# Mutating a nanobody against an archaeal HypC/HybG/HupF chaperone

The target is a HypC/HybG/HupF family hydrogenase formation chaperone from a Candidatus Bathyarchaeota archaeon.

Target sequence: MCWGVPARVLKLEKFKALVDFGGGIEREVLVAVEDLKVGDYVIVHAGIAISKIDKEEALKVLEAYMDMTIQLAREDGLNEEDVKQYYRELMSEISGGINHE

Starting nanobody, numbered sequentially along the chain: QVQLQESGGGLVQPGGSLRLSCAASGRTFSSDSMSWFRQAPGKEREFVAVALSDGIDTFYADSVQGRFTVSRDDAKNTVYLQMNSLKPEDTAVYYCAIFEVVGGDVETEYWGQGTQVTVSS

Modelled complex:
């Protein structure tokens, strides 16, 4: 099963894209999908954009990652609210609802 | 310093098979993804397949999914492309490519010279 991280395309070149993972993390990745445009959402795995998804799908993937991370925090006795806040910030940034830089 | 050399191209009938090899030299690439691209006459170069450095994960263009298999042998610094059920639309020059990633960014691109694959009756 392929595990990838959602990101938004900021800039495009021939075989590469600059993508935004949120949280101030921007990376240049290899493009393995057709018809990619600035503003599109992608799944990135190991430096490669391997599929195109819509905004709602990207948010659902982030929500699923949040849920898994909360379960791990419960098992280890770590602070669940810190996990929730981290993912809420990411989902806000990805949706384009950034209210501070 | 770094060289990528493809081999194994040729003329094959539709439905046939070919196995491409790409030998890398100049340094080891066990920590880098190894990729195949192709360029048909009059078209832009397009992604075909990639084998990740984890030795497990592979990804394919939709047009070749289920017919092509990429693999790597890190001991030989070599990546392979097994092409089955070949179609005339697979006719292209096939390029091996390695993208060196540093700090999460693609820093360097290495390309081979290409090997011709022709699928024709």
């Amino acid at each position: 099963m392929c595990w990838g991280v959602p990101a938004r395309v900021l800039k495009l070149e021939k075989f590469k894209a600059l993508v935004d993972f949120g949280g101030g993390i921007e990376r240049e990745v290899l493009v393995a999908v057709e018809d990619l445009k600035v503003g599109d959402y992608v799944i990135v795995h190991a430096g490669i954009a391997i599929s195109k998804i819509d905004k709602e799908e990207a948010l659902k993937v982030l929500e699923a990652y949040m849920d898994m991370t909360i379960q791990l925090a419960r098992e280890d006795g770590l602070n669940e609210e810190d996990v929730k806040q981290y993912y809420r910030e990411l989902m806000s940034e990805i949706s384009g609802g950034i209210n501070h830089e | 310093q770094v060289q990528l050399q493809e081999s194994g191209g040729g003329l094959v009938q539709p439905g046939g098979s070919l196995r491409l090899s790409c030998a890398a030299s100049g340094r080891t690439f066990s920590s880098d993804s190894m990729s195949w691209f192709r360029q048909a006459p009059g078209k832009e170069r397009e992604f075909v397949a990639v084998a990740l450095s984890d030795g497990i994960d592979t990804f394919y263009a939709d047009s070749v999914q289920g017919r092509f298999t990429v693999s790597r042998d890190d001991a030989k610094n070599t990546v392979y492309l097994q092409m089955n059920s070949l179609k005339p639309e697979d006719t292209a020059v096939y390029y091996c490519a390695i993208f060196e990633v540093v700090g999460g960014d693609v820093e360097t691109e290495y390309w081979g010279q290409g090997t011709q694959v022709t699928v024709s009756s």

All structures and outcomes here are computed predictions, untested by experiment.

## Round 1: D57H

D57H, in the nanobody's CDR2, is predicted to be neutral. Neither version can be placed reliably on the target, so there are no contacts to compare. The starting design remains the running best.

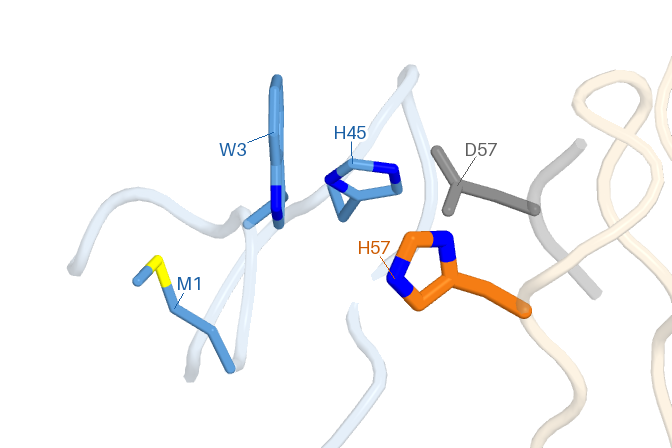
D57H near target M1, W3 and H45, with the old side chain gray, the new one orange and target residues blue. Here and below, any dashes link polar atoms that lie close in one sampled model; the text counts only contacts that most of the models share.

## Round 2: S35P

The CDR1 mutation S35P leaves predicted affinity about the same. Proline restricts the backbone, but the binding mode stays uncertain, and the mutation is dropped.

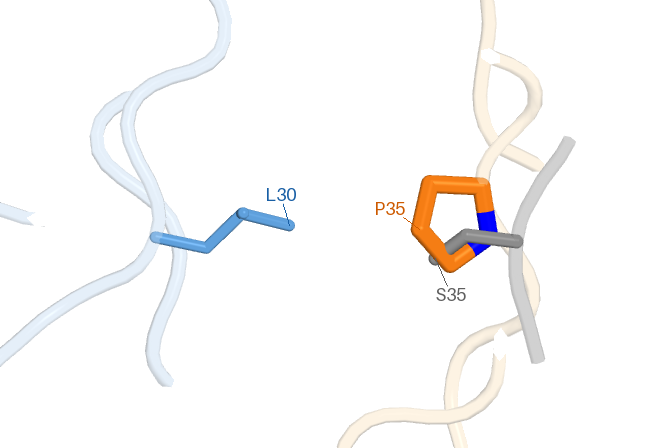
S35P with target L30.

## Round 3: D105R

D105R, in CDR3, underperforms in silico and is discarded. It turns a negative charge positive, though without a dependable pose the loss cannot be traced to any contact.

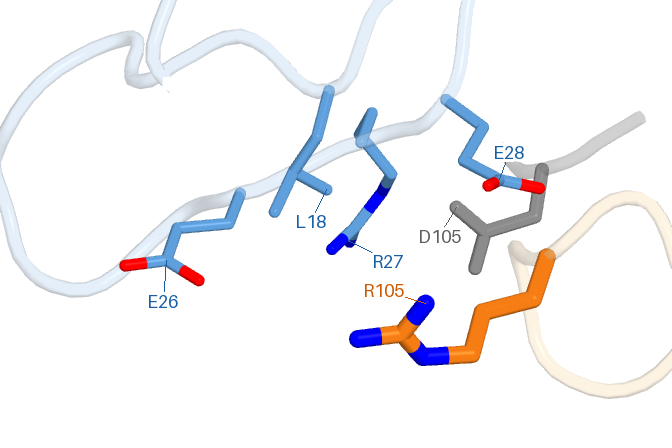
D105R with target L18, E26, R27 and E28.

## Round 4: S35T and D105R

Pairing S35T with D105R is disfavored by the calculation. Threonine in CDR1 does not rescue the arginine variant, whose placement is still unresolved. Neither mutation is kept.

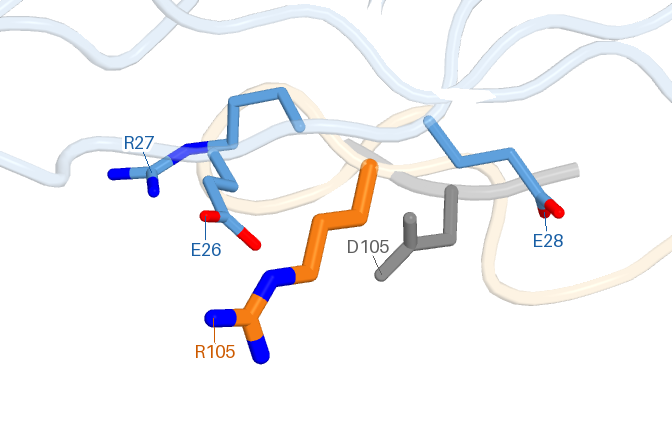
D105R with target E26, R27 and E28.

## Round 5: S33T and L52K

S33T in CDR1 and L52K in CDR2 are together predicted to be deleterious. One adds a methyl group and the other replaces a hydrophobic side chain with a charged one, but no trustworthy pose shows which matters. The starting design stands.

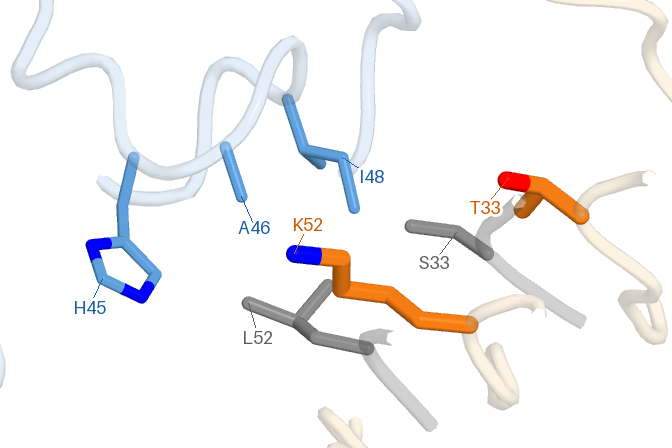
L52K and S33T with target H45, A46 and I48.

## Round 6: V106E

With V106E in CDR3, predicted affinity falls, so valine stays. The position may prefer a nonpolar side chain to a carboxylate, although the models are too uncertain to show why.

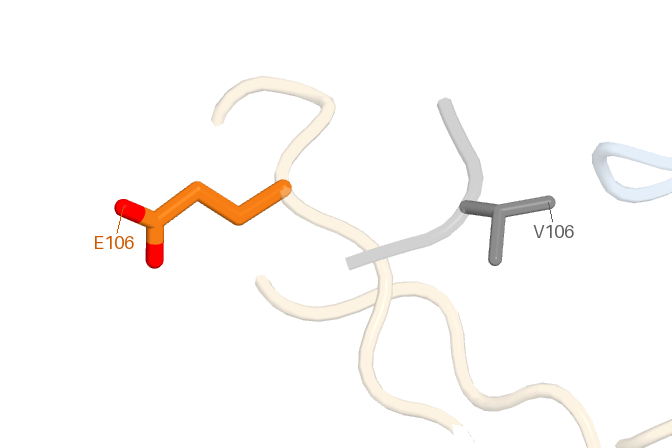
V106E, with the old binder laid onto the new pose and no target residue close enough to draw.

## Round 7: V101I

V101I, also in CDR3, outperforms the starting design in silico. A credible pose now emerges, with the nanobody's I101 resting against target G47. Glycine has no side chain, and isoleucine's extra carbon plausibly helps fill the space above it. This design becomes the running best.

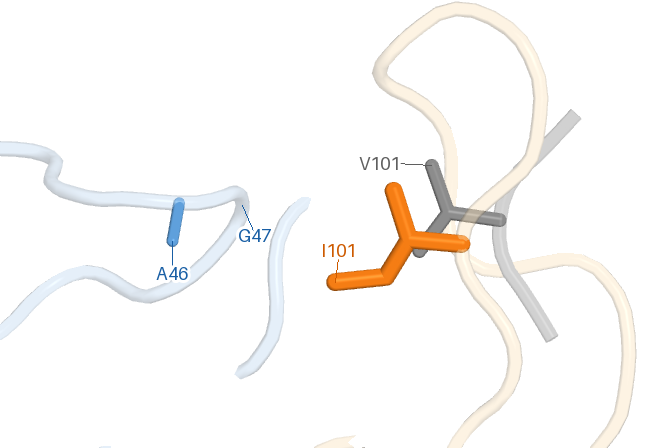
V101I with target A46 and G47.

## Round 8: D57E and D105N

The combination of D57E and D105N is predicted to stabilize the complex. The nanobody's E57 keeps aspartate's hydrogen bond to target H45 and, being longer, also lies against that residue. N105, like D105, contacts target R27 and hydrogen-bonds to the backbone of target E28.

Elsewhere, the nanobody's L52 and I101 gain contact with target I48, and its S63 forms a backbone hydrogen bond with target E34. The credit cannot be divided, and both mutations carry forward.

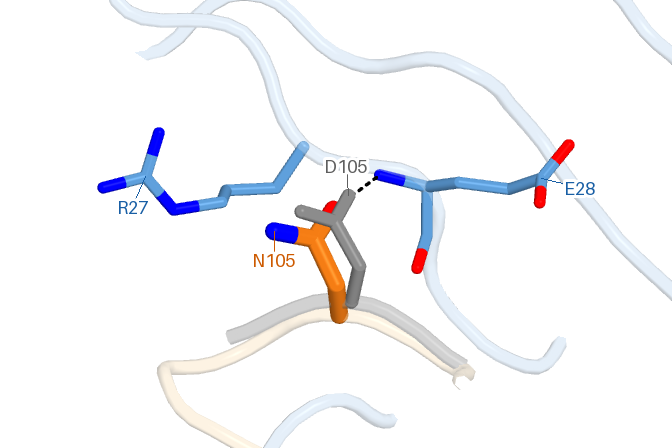
D105N with target R27 and E28.

## Round 9: S33W and E57Y

Predicted affinity falls sharply with S33W and E57Y, and both are rejected. Before, the nanobody's S33 only grazes target L30 and I48 while its E57 holds target H45. Afterward, no reliable pose remains. Two bulky aromatics may crowd this surface, though either could be responsible.

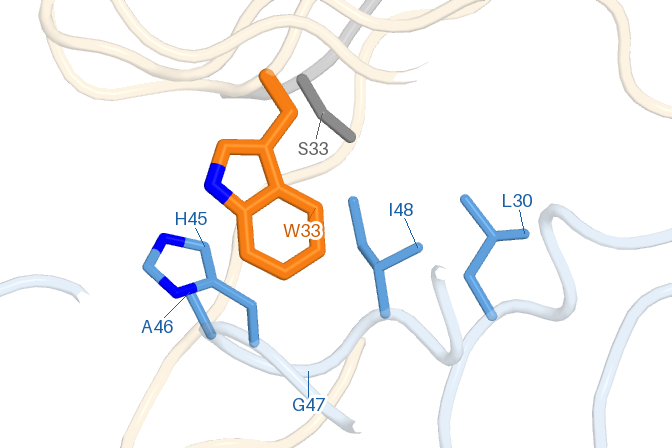
S33W with target L30, H45, A46, G47 and I48.

## Round 10: E57S and G103D

E57S with G103D comes out neutral in the calculation. The short serine gives up the hydrogen bond to target H45 and scarcely reaches it, and the nanobody's I101 loses target I48. In CDR3, D103 retains glycine's backbone hydrogen bond to target R27 and adds a salt bridge to it. Gain and loss may cancel, and the running best is unchanged.

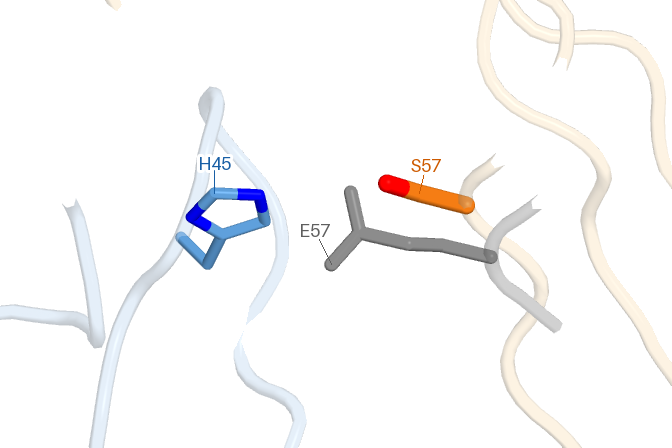
E57S with target H45.

## Round 11: G104E and E109P

The CDR3 mutations G104E and E109P are predicted to destabilize the complex. The nanobody's G104 lightly brushes target R27, E28, V29 and G47, whereas glutamate brushes only R27. Proline removes E109's salt bridge to target K16 and its contact with target F15, leaving a faint touch on target L30.

The nanobody's V50 replaces L52 against target I48, and its A61 and S63 lose target E34. The missing salt bridge is a plausible cost, but it is not tested alone. Both mutations are dropped.

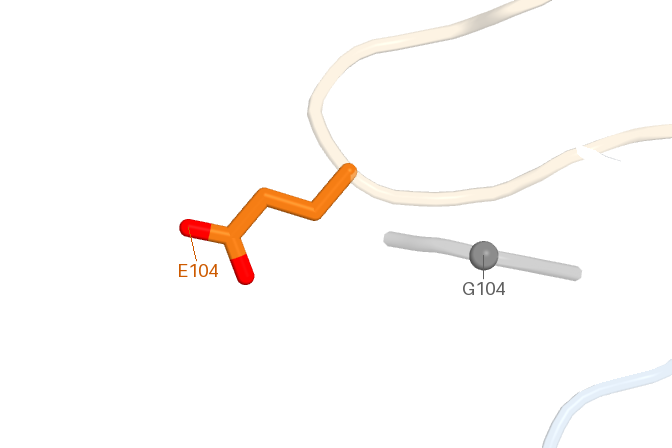
G104E, with the old binder laid onto the new pose and no target residue close enough to draw.

## Round 12: G104K

On its own, G104K underperforms the running best in silico. Lysine lies along target R27 and gains a main-chain hydrogen bond with target E28. However, the nanobody's I101 loses target G47, its S63 loses target E34, and its V50 again takes over from L52 at target I48. A long, charged side chain may fit poorly here and shift the loop. Lysine is not adopted.

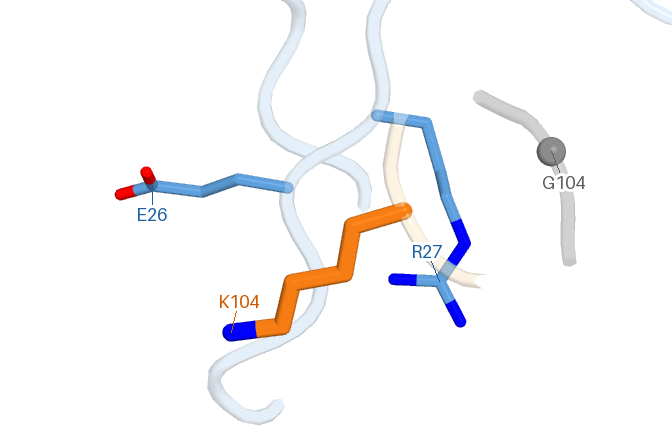
G104K with target E26 and R27, the old binder laid onto the new pose.

## Round 13: G104N

Predicted affinity rises with G104N. Where glycine only skims the surface, asparagine nestles against target F21, V44 and G47 and hydrogen-bonds to the G47 backbone. A compact, neutral amide seems to suit a spot that the longer, charged side chains do not occupy.

The nanobody's E46 also moves away from the like-charged target E34, and its V50 meets target I48 as L52 and I101 lose it. N104 joins the running best.

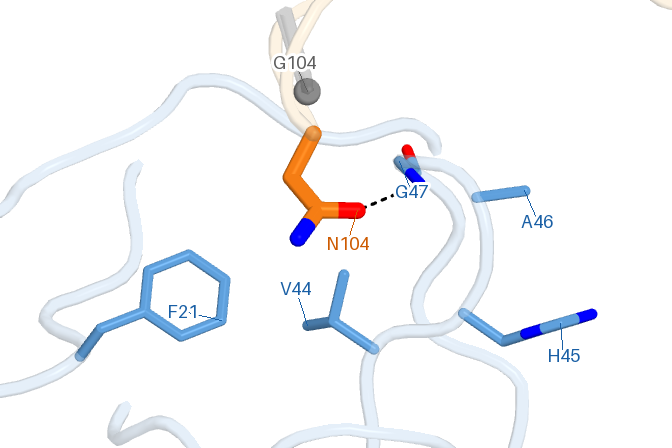
G104N with target F21, V44, H45, A46 and G47.

## Round 14: I101S

I101S is strongly disfavored by the calculation. Isoleucine sits against target G47, while serine makes only glancing contact with target A46 and G47. The nanobody's F99 and E109 lose target F15, its G103 loses the hydrogen bond to target R27, and its E46 returns near target E34.

New contacts from N104 to the target's A46 backbone and from E109 to its K16 do not compensate. As in round 7, hydrophobic bulk at 101 appears to seat CDR3, so isoleucine stays.

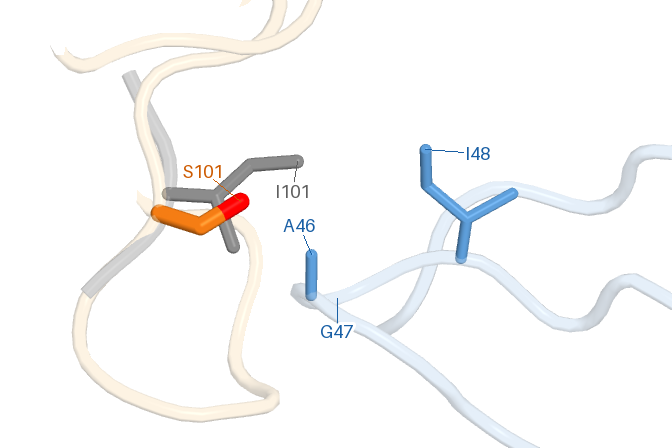
I101S with target A46, G47 and I48.

## Round 15: L52Y and D54T

The CDR2 pair L52Y and D54T is predicted to be neutral. Tyrosine turns leucine's marginal contact with target H45, A46 and I48 into close packing, while position 54 has no consistent partner either way.

The nanobody's F59 trades target H45 for A32, its N104 adds a hydrogen bond to the target's A46 backbone, and its E46 replaces D62 near target E34. Added packing brings no net gain here, and neither mutation is retained.

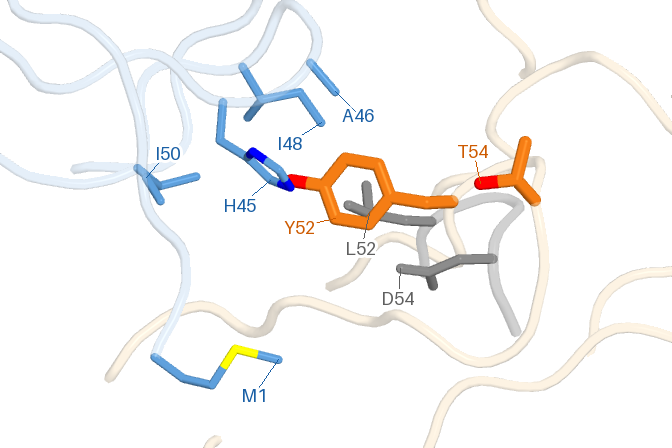
L52Y and D54T with target M1, H45, A46, I48 and I50.

## Round 16: G103D and V106I

Together, G103D and V106I are predicted to be beneficial. The nanobody's D103 again adds a salt bridge to its backbone hydrogen bond with target R27. I106 preserves valine's main-chain hydrogen bond with target E28 and its packing with V29 and L30, and extends that packing to target K16 and E28.

The nanobody's E109 loses target F15. Either mutation could drive the net gain, and both enter the running best.

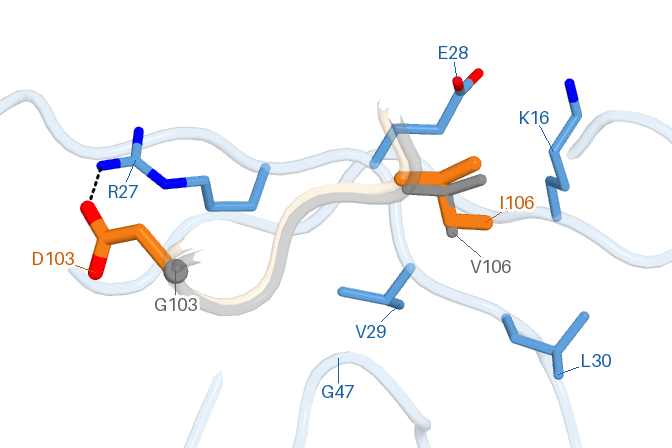
V106I and G103D with target K16, R27, E28, V29, L30 and G47.

## Round 17: D103S and I106E

D103S with I106E is predicted to destabilize the complex severely, and the pose becomes unreliable. Serine cannot form the salt bridge with target R27, and glutamate puts a charge where isoleucine meets the nonpolar target V29 and L30. The latter echoes round 6, though the two effects are not separated. Both mutations are discarded.

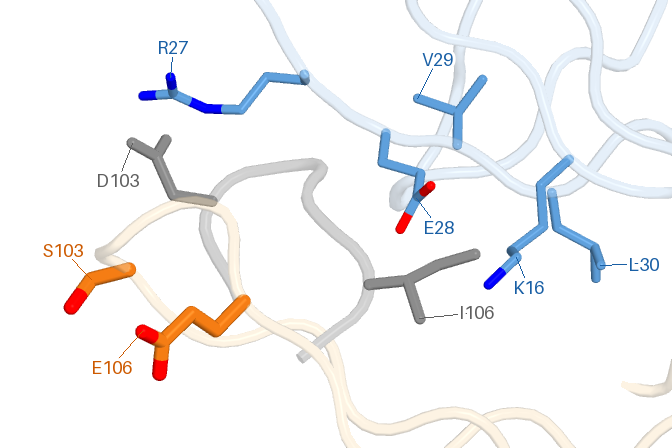
I106E and D103S with target K16, R27, E28, V29 and L30, the variant laid onto the earlier design's pose.

## Round 18: E57D and I106M

E57D with I106M underperforms in silico. The shorter aspartate still hydrogen-bonds to target H45 but no longer lies against it. Methionine keeps target K16, L30 and the main-chain bond with E28, yet loses packing with E28 and V29. Thinner packing at either site could explain the decline, and neither mutation is kept.

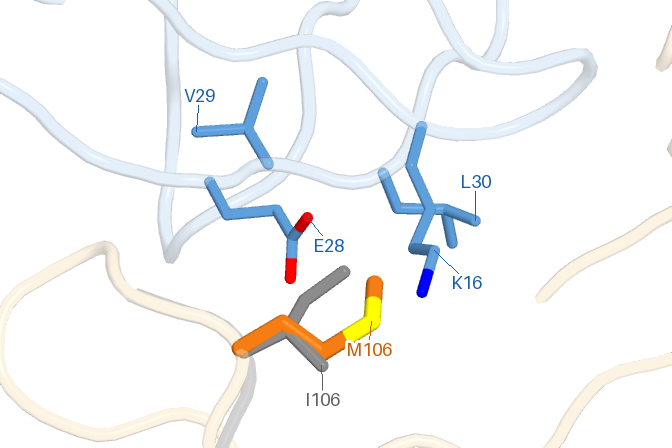
I106M with target K16, E28, V29 and L30.

## The final design

The overall best comes from round 16 and carries D57E, V101I, G103D, N104 in place of G104, D105N and V106I. It far outperforms the starting nanobody in silico, although its predicted interface is only moderately confident.

Final sequence: QVQLQESGGGLVQPGGSLRLSCAASGRTFSSDSMSWFRQAPGKEREFVAVALSDGIETFYADSVQGRFTVSRDDAKNTVYLQMNSLKPEDTAVYYCAIFEIVDNNIETEYWGQGTQVTVSS

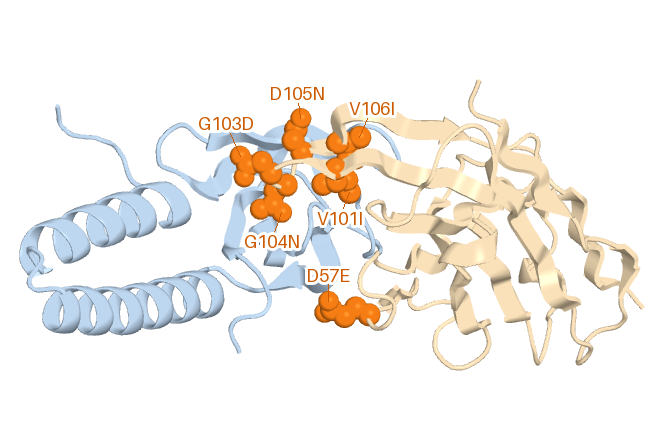
The final complex, with the target pale blue, the nanobody pale orange and side chains that differ from the start as orange spheres.

## What the target wants from a binder

The predictions favor an interface led by CDR3. The clearest preferences, each tested alone, are isoleucine at 101 against target G47 and asparagine at 104 among target F21, V44 and G47. Paired mutations support aspartate at 103 for target R27, asparagine at 105 for the target's E28 backbone, and a branched hydrophobic residue at 106 against target V29 and L30. In CDR2, they support glutamate at 57, long enough to both hydrogen-bond and pack with target H45.

Unchanged nanobody residues complete the modelled interface. F37, F99 and W111 gather around target F15, with the first two also reaching L30. The nanobody's F47 covers target A32, its V50 meets target I48, its F59 contacts target H45 and I50, and its E109 pairs with target K16. Its D62 remains near the like-charged target E34, a possible liability that goes untested.

The calculations disfavor serine at 101, lysine at 104, and, in the starting design, arginine at 105 and glutamate at 106. They also count against S33W with E57Y and G104E with E109P, although those mutations are judged only as pairs.